Q: Which surface of the target, a ReIE-like toxin, does this nanobody cover? I number both chains sequentially, without an antibody scheme.

Target: MKFELNITPGAKKGIAKIRKSGDRGKLKQVEKALTQLAEDPAYPSLHTHRMKPEPRFNNRDDLWISYVRIGPGGERILWSYGEQEGEVKVLDVEYVGRHID

Starting nanobody: EVQLVESGGGLVQAGGSLRLFCAASGFTLDDDNSAWLRQAPGKRREWVALIIDEELTLYAKSVKDRFTISRDNAKNTVSLQMNSLKPEDTAIYFCAKRFFSSSGSSLSWGQGTQVTVSS

Predicted starting complex, target first:
Amino acid sequence: MKFELNITPGAKKGIAKIRKSGDRGKLKQVEKALTQLAEDPAYPSLHTHRMKPEPRFNNRDDLWISYVRIGPGGERILWSYGEQEGEVKVLDVEYVGRHID
Amino acid sequence: EVQLVESGGGLVQAGGSLRLFCAASGFTLDDDNSAWLRQAPGKRREWVALIIDEELTLYAKSVKDRFTISRDNAKNTVSLQMNSLKPEDTAIYFCAKRFFSSSGSSLSWGQGTQVTVSS
């Protein structure tokens, strides 16, 4: 496994929302996607790409999007490369969830 | 006085099992970002398992279905059950906890516990 995931409070809220919905299949899909992200962010099934800056995320230009499932209603994982902590490489996971207005 | 202390390591034959424990003092483990890492001789420290809450756990491919991370809030401990051990699992195992502040986050870990798997 190449990276440790820093699951930030924002991402924890999204994961908790999925857990509270009772949709265990979706939670398992999130688990799988996070595992794949930690091993290789460029893994083809994640369809990873750079995120266009948005005010909701303070117009950051260092965010990436990976997908739990492609298609309408699929959850997304927003993340950035984090600082290396000793010998451990880190990804900062900032959001897990669907588009929210 | 924040401390993480790993225990439960030892020498075991291939195919055997061990259970590691991580005791936290000076803080509570109510933040679910707890992890196990390991470092084999001459290799980089690698992530083994992460528990985010009691229902979401992540594992490295090399240990999936053999290792189980769990947390006991009453005892303020995290554990790692290791089954079907292989010589490749030989390493110093570290318990890690991520702390969050307004300026970011940091990862802390203990001194480690040695696991040696003989063939």

A: It covers the toxin's N-terminal strand, the helices that follow, and a loop near the C-terminus. CDR1 and CDR3 meet the strand, while CDR2 lies against the helices. The structures and every shift in binding come from computation, not experiment. Each mutant is compared with the reference, meaning the best design so far.

Q: What does D32W/L56R/L58K do to the starting nanobody?

A: It is predicted to be deleterious. D32 in CDR1 only grazes target K12, but in CDR2, L56 rests on target I15 and E31, and L58 on E31 and L34. The mutant cannot be placed reliably. Positive charges near E31 may be poor compensation for losing leucines on a partly hydrophobic surface.

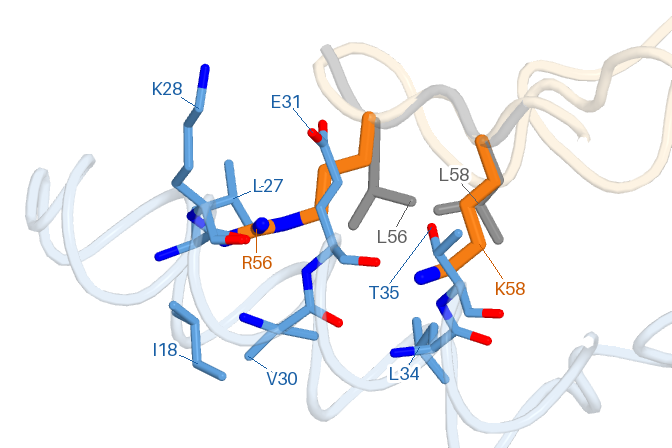
L56R and L58K are overlaid on the reference pose near target L27, E31 and L34, with old side chains gray, new ones orange and target residues blue. Dashes in these pictures mark polar contacts in a single prediction; the text goes by what most predictions agree on, which may be fewer bonds.

Q: How about N33Y/L107F?

A: The prediction is strongly deleterious. N33 in CDR1 hydrogen-bonds to the backbone of target I7, while L107 in CDR3 lies against target E4 and bonds through its backbone to E85. Aromatic rings may crowd these sites, though no dependable structure emerges to show it.

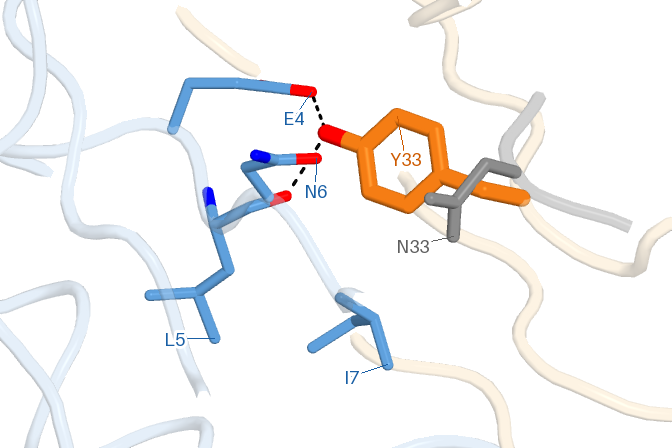
N33Y is shown beside target E4, L5, N6 and I7.

Q: And N33F/L58I/F100L?

A: This too is predicted to be strongly deleterious, and its placement is uncertain. Phenylalanine cannot make the side-chain hydrogen bond of binder N33, isoleucine reshapes a helix contact, and leucine removes the CDR3 ring that covers target N6, T8 and P9. Any of these could matter.

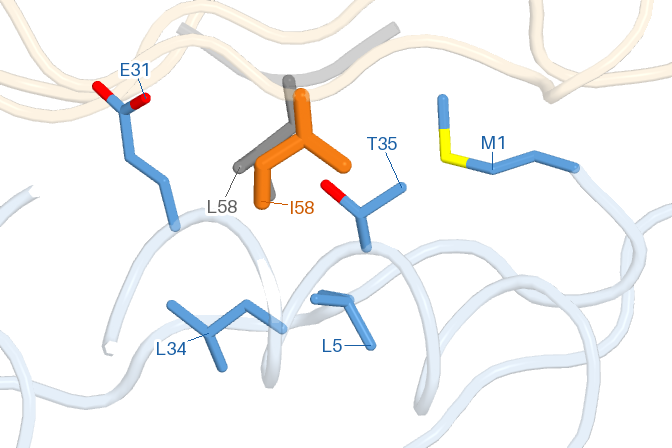
L58I is shown among target M1, E31, L34 and T35.

Q: What happens with N33D/L56Y?

A: It is predicted to be highly deleterious, with no settled binding geometry. Aspartate matches asparagine in size but lacks its hydrogen-bond donor, which the backbone of target I7 may need. Tyrosine could also fit poorly where binder L56 meets the helices.

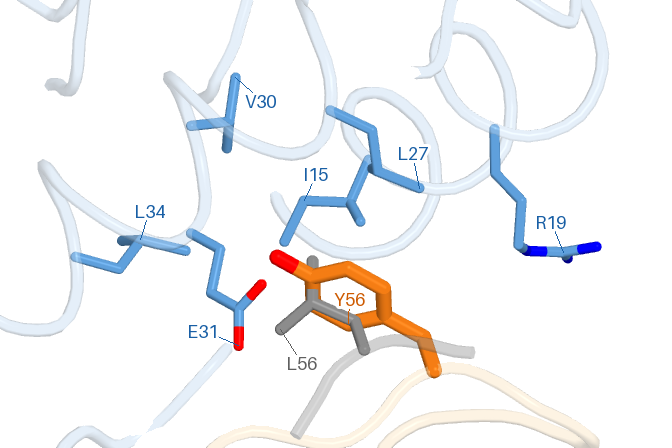
L56Y appears with target I15, R19, E31 and L34.

Q: What about I52Q/R98Y?

A: A strongly deleterious effect is predicted. I52 in CDR2 makes a hydrophobic contact with target I7, and R98 in CDR3 forms salt bridges with target E4 and E85. The new contacts are unresolved, but making the first site polar and the second uncharged plausibly costs those interactions.

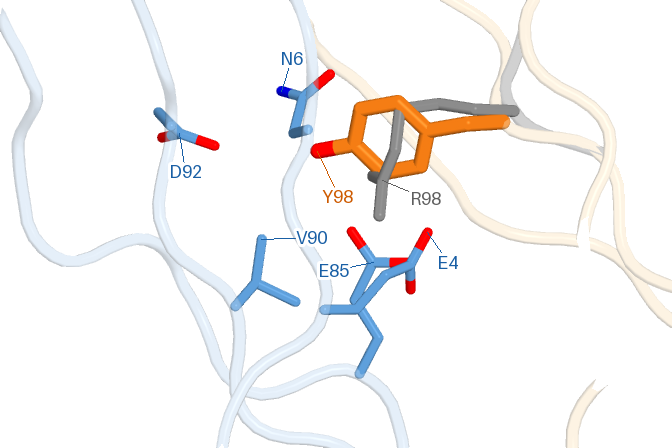
R98Y is overlaid on the reference pose near target E4, N6 and E85.

Q: How does N33D/Y59E/S105F fare?

A: It comes out as strongly deleterious in the prediction, without a reliable pose. Y59 in CDR2 only brushes the target, whereas binder N33 bonds to target I7 and S105 in CDR3 to target N6. Losing these bonds to the strand is one possible cause.

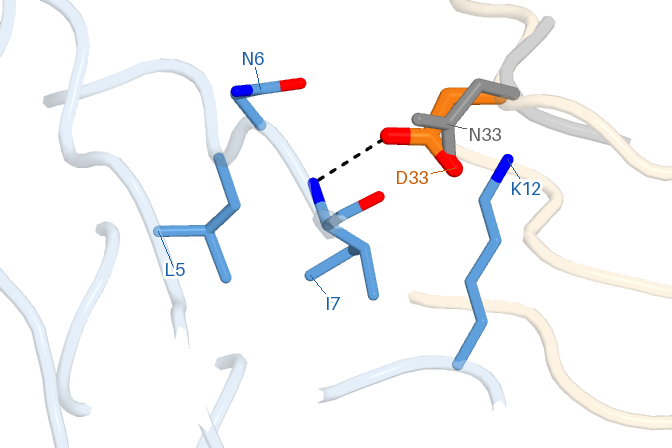
N33D is drawn with target N6, I7 and K12.

Q: What does Y59I/F100Y do?

A: It is predicted to be beneficial and becomes the reference. Binder I59 stays peripheral, just reaching target T35. Where F100 simply lies against the target, Y100 hydrogen-bonds to target N6 and the backbone of I7. A hydroxyl seems well suited to this exposed strand, although the two mutations are not separated here. Framework W47 also gains a backbone bond to target M1.

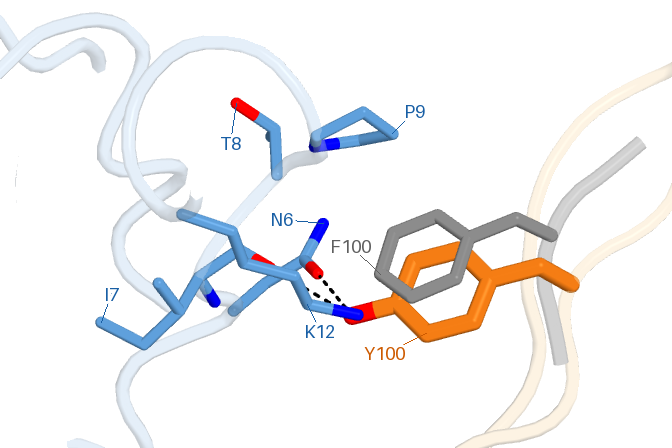
F100Y is shown beside target N6, I7, T8 and P9.

Q: On that background, what about D53I/R98L/S105N?

A: The combination is predicted to be deleterious. D53 in CDR2 trades a salt bridge with target R19 for packing against I15. Binder L98 still touches target N6 but cannot pair with E4 and E85, while binder N105 gains a bond to target D92. Y100 also loses its bond to the target backbone. The gains apparently fall short of the losses.

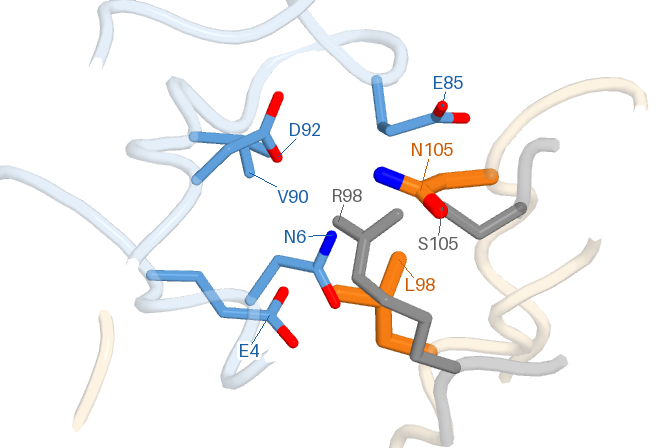
R98L and S105N appear with target E4, N6, E85 and D92.

Q: And E55G/I59Y/F99L?

A: That mutant is also predicted to be deleterious. Glycine removes the CDR2 side chain that leans on target R19 and pairs with R24. Restored Y59 hardly reaches the target, and position 99 in CDR3 has no lasting contact either way. The lost salt bridge is a visible cost, but it cannot be singled out as the cause.

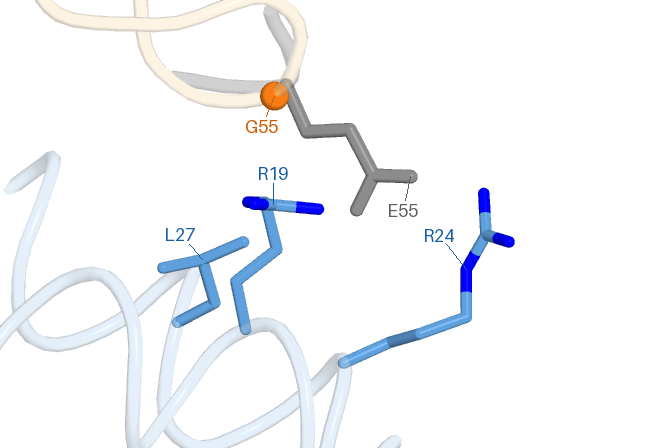
E55G is shown near target R19, R24 and L27.

Q: What comes of N33L/Y100L?

A: The predicted effect is deleterious. N33 makes only glancing contacts in this reference, and L33 picks up packing against target E4. L100, however, loses both tyrosine hydrogen bonds and merely skims target N6 and I7. This suggests that hydrophobic contact is a poor substitute for polar bonds along the strand.

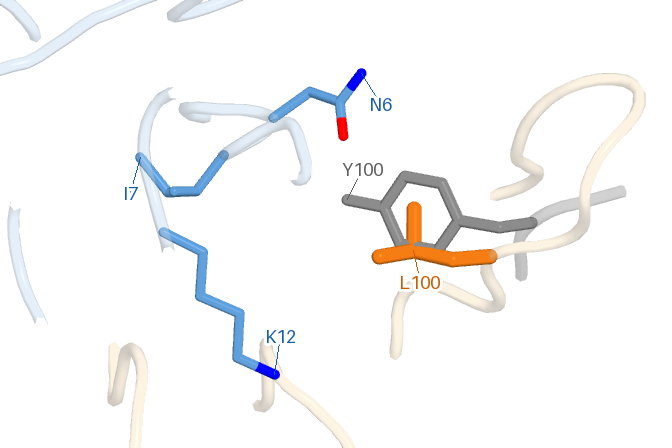
Y100L is drawn beside target N6, I7 and K12.

Q: How about D53K/E55G/R98W?

A: This one is predicted to be beneficial, and all three mutations enter the reference. K53 and G55 give up the salt bridges to target R19 and R24. W98 loses arginine's bridges too, but spreads across target E4, L5, N6, E85 and V90, hydrogen-bonding to E4 and the L5 backbone. The broad indole ring, with its NH donor, may make up the difference. E55G is evidently tolerable in this company.

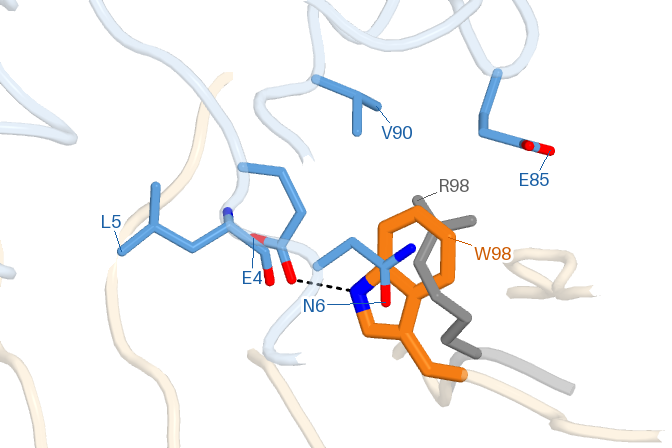
R98W is shown with target E4, L5, N6, E85 and V90.

Q: What does E54L/Y100V do from there?

A: It is predicted to be severely deleterious, and no trustworthy complex results. E54 in CDR2 lies along target K12, I15 and A16, with a backbone bond to R19. Leucine removes its charge from that basic neighborhood, while valine cannot reproduce the bonds from Y100 to the target strand. Both could contribute.

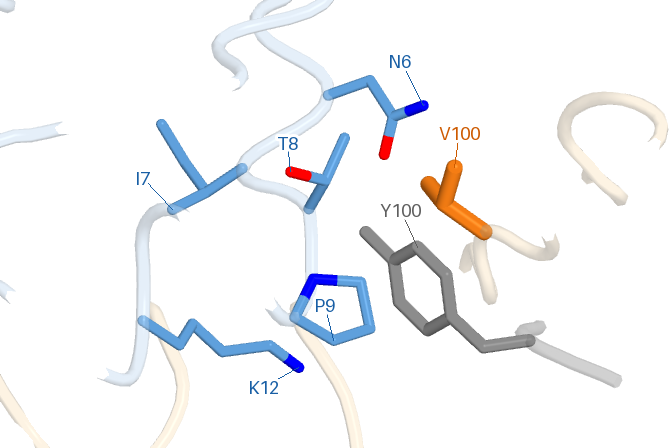
Y100V is overlaid on the reference pose beside target N6, I7 and P9.

Q: And E54Q/L56N/S106K?

A: Again the prediction is strongly deleterious, with the binding mode left uncertain. Glutamine neutralizes binder E54, and asparagine puts a polar group where L56 meets target I15, E31 and L34. S106 in CDR3 scarcely contacts target E85, so disruption of the CDR2 patch seems the likelier explanation.

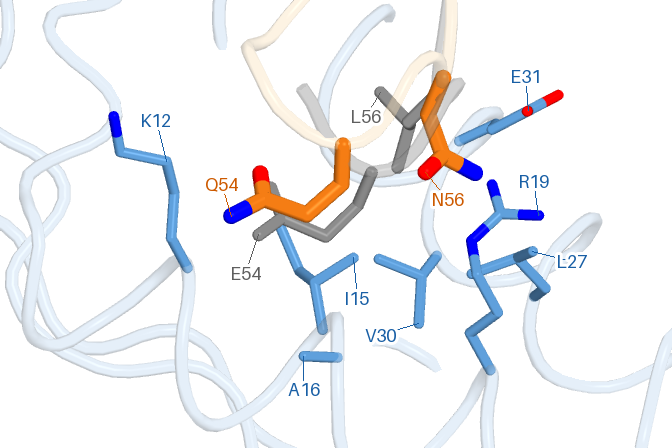
E54Q and L56N are overlaid on the reference pose near target K12, I15, R19 and E31.

Q: What happens with W98R/S103E/S105T, all in CDR3?

A: It is predicted to be strongly deleterious. R98 recovers the salt bridges to target E4 and E85 but lacks tryptophan's contacts with L5 and V90. T105 loses serine's bond to target N6, and binder position 103 has no steady contact before or after. The bond from N33 to the target backbone also disappears, so the hold on the strand may be looser.

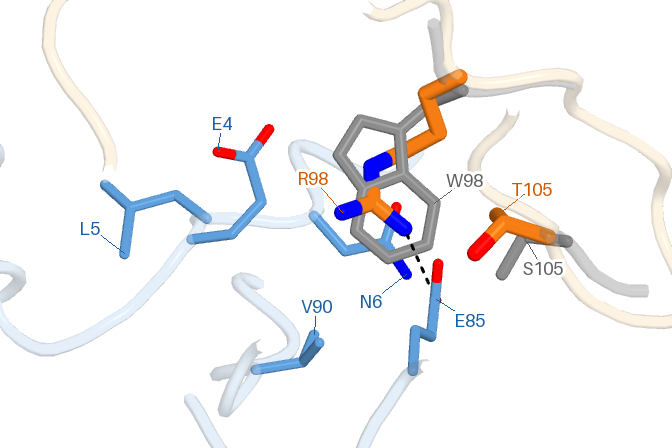
W98R and S105T appear beside target E4, N6, E85 and V90.

Q: What about just W98R/S105T?

A: The pair is predicted to be strongly deleterious as well, so the drop does not require S103E. R98 touches target N6 and pairs only with E85, replacing the wider tryptophan footprint. T105 again lacks the hydrogen bond to target N6.

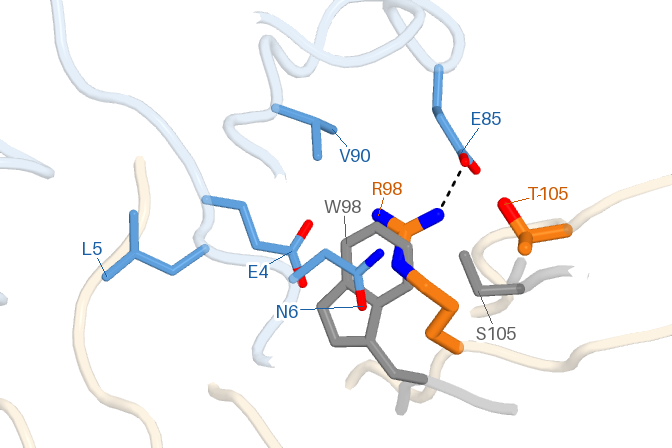
W98R and S105T are drawn with target E4, L5, N6 and E85.

Q: How does E54G/S105G fare?

A: A large deleterious effect is predicted, with no clear docking arrangement. The glycines remove one side chain that rests on the target helix and another that bonds to target N6. They may also make both binder loops more flexible.

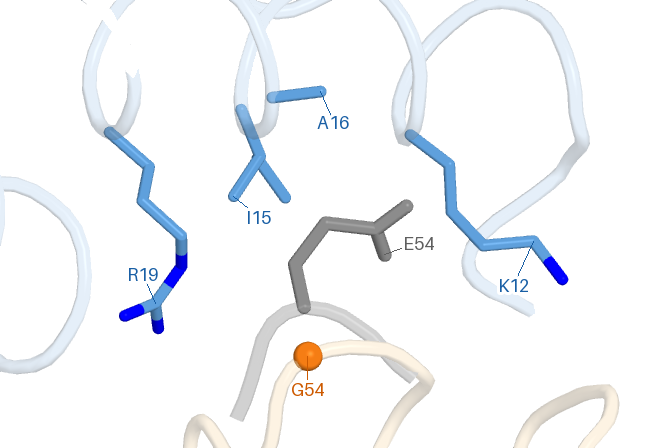
E54G is overlaid on the reference pose by target K12, I15, A16 and R19.

Q: And W98R/S103E?

A: It is predicted to be strongly deleterious, even with S105 retained. E103 finds no steady partner, and R98 again exchanges broad packing for salt bridges with target E4 and E85. W98R is common to all three of these related mutants, making it the likely liability on this background.

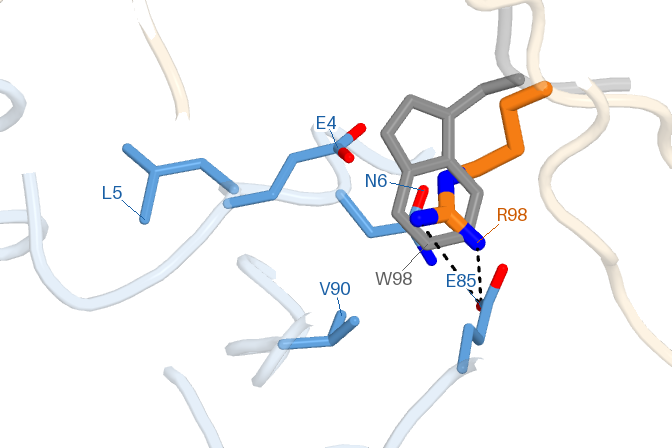
W98R is shown among target E4, L5, N6, E85 and V90.

Q: What does L29S/W98R/S105T do?

A: It is predicted to be beneficial and becomes the reference. Only L29S in CDR1 distinguishes it from W98R/S105T, yet neither leucine nor serine there keeps any target contact. R98 pairs with target E4 and E85, T105 just grazes target N6, and binder D31 takes over from D32 in a salt bridge with target K12. S29 might let CDR1 settle differently, but the contacts do not explain the reversal.

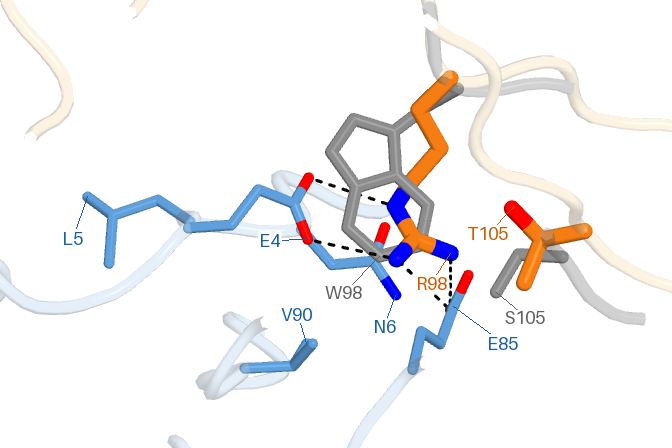
W98R and S105T are shown near target E4, N6 and E85.

Q: What about G55Y/T57W/L107Y?

A: This is predicted to be highly deleterious, and the mutant has no well-defined pose. In CDR2, G55 sits lightly by target R19, L27 and E31, and the T57 backbone bonds to target E31. Binder L107 rests against target E4. Three large rings may be more than these sites can accommodate.

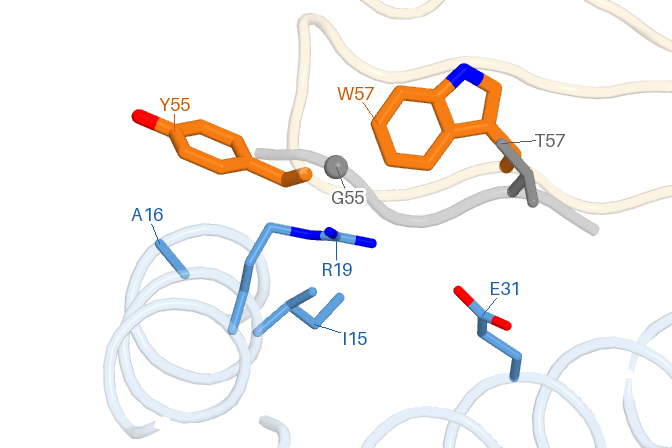
G55Y and T57W are overlaid on the reference pose near target I15, R19 and E31.

Q: Which design comes out best overall?

A: It carries L29S/D53K/E55G/Y59I/F100Y/S105T, with position 98 back at arginine. Together these mutations are predicted to be strongly beneficial relative to the start, and the interface is modelled with confidence.

Its sequence is: EVQLVESGGGLVQAGGSLRLFCAASGFTSDDDNSAWLRQAPGKRREWVALIIKEGLTLIAKSVKDRFTISRDNAKNTVSLQMNSLKPEDTAIYFCAKRFYSSSGTSLSWGQGTQVTVSS

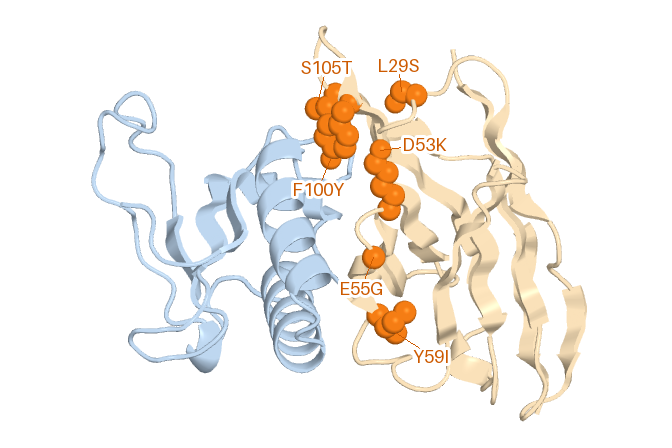
The final complex shows the target in pale blue and the binder in pale orange, with side chains that differ from the start as orange spheres.

Q: So what does this target want from a binder?

A: Along the target strand, the predictions favor hydrogen-bonding side chains: binder N33 and Y100 both reach the backbone of target I7, and Y100 also bonds to target N6. Toward the helices, they favor aliphatic residues at binder positions 52, 56 and 58, covering target I7, I15 and L34, with the binder's acidic D31 and E54 near target K12. Framework W47 covers the target's N-terminus.

Binder position 98 faces target E4 and E85 and can use either arginine's charge or tryptophan's packing and hydrogen bonding, depending on the rest of the sequence, including a residue with no steady contact of its own. Salt bridges to target R19 and R24 appear dispensable.

The predictions disfavor mutants that replace N33 or E54, put polar residues at 56 or 58, make 100 aliphatic, or add aromatic bulk at 55 to 57 or 107. Because the mutations come in groups, these preferences are inferences from combinations.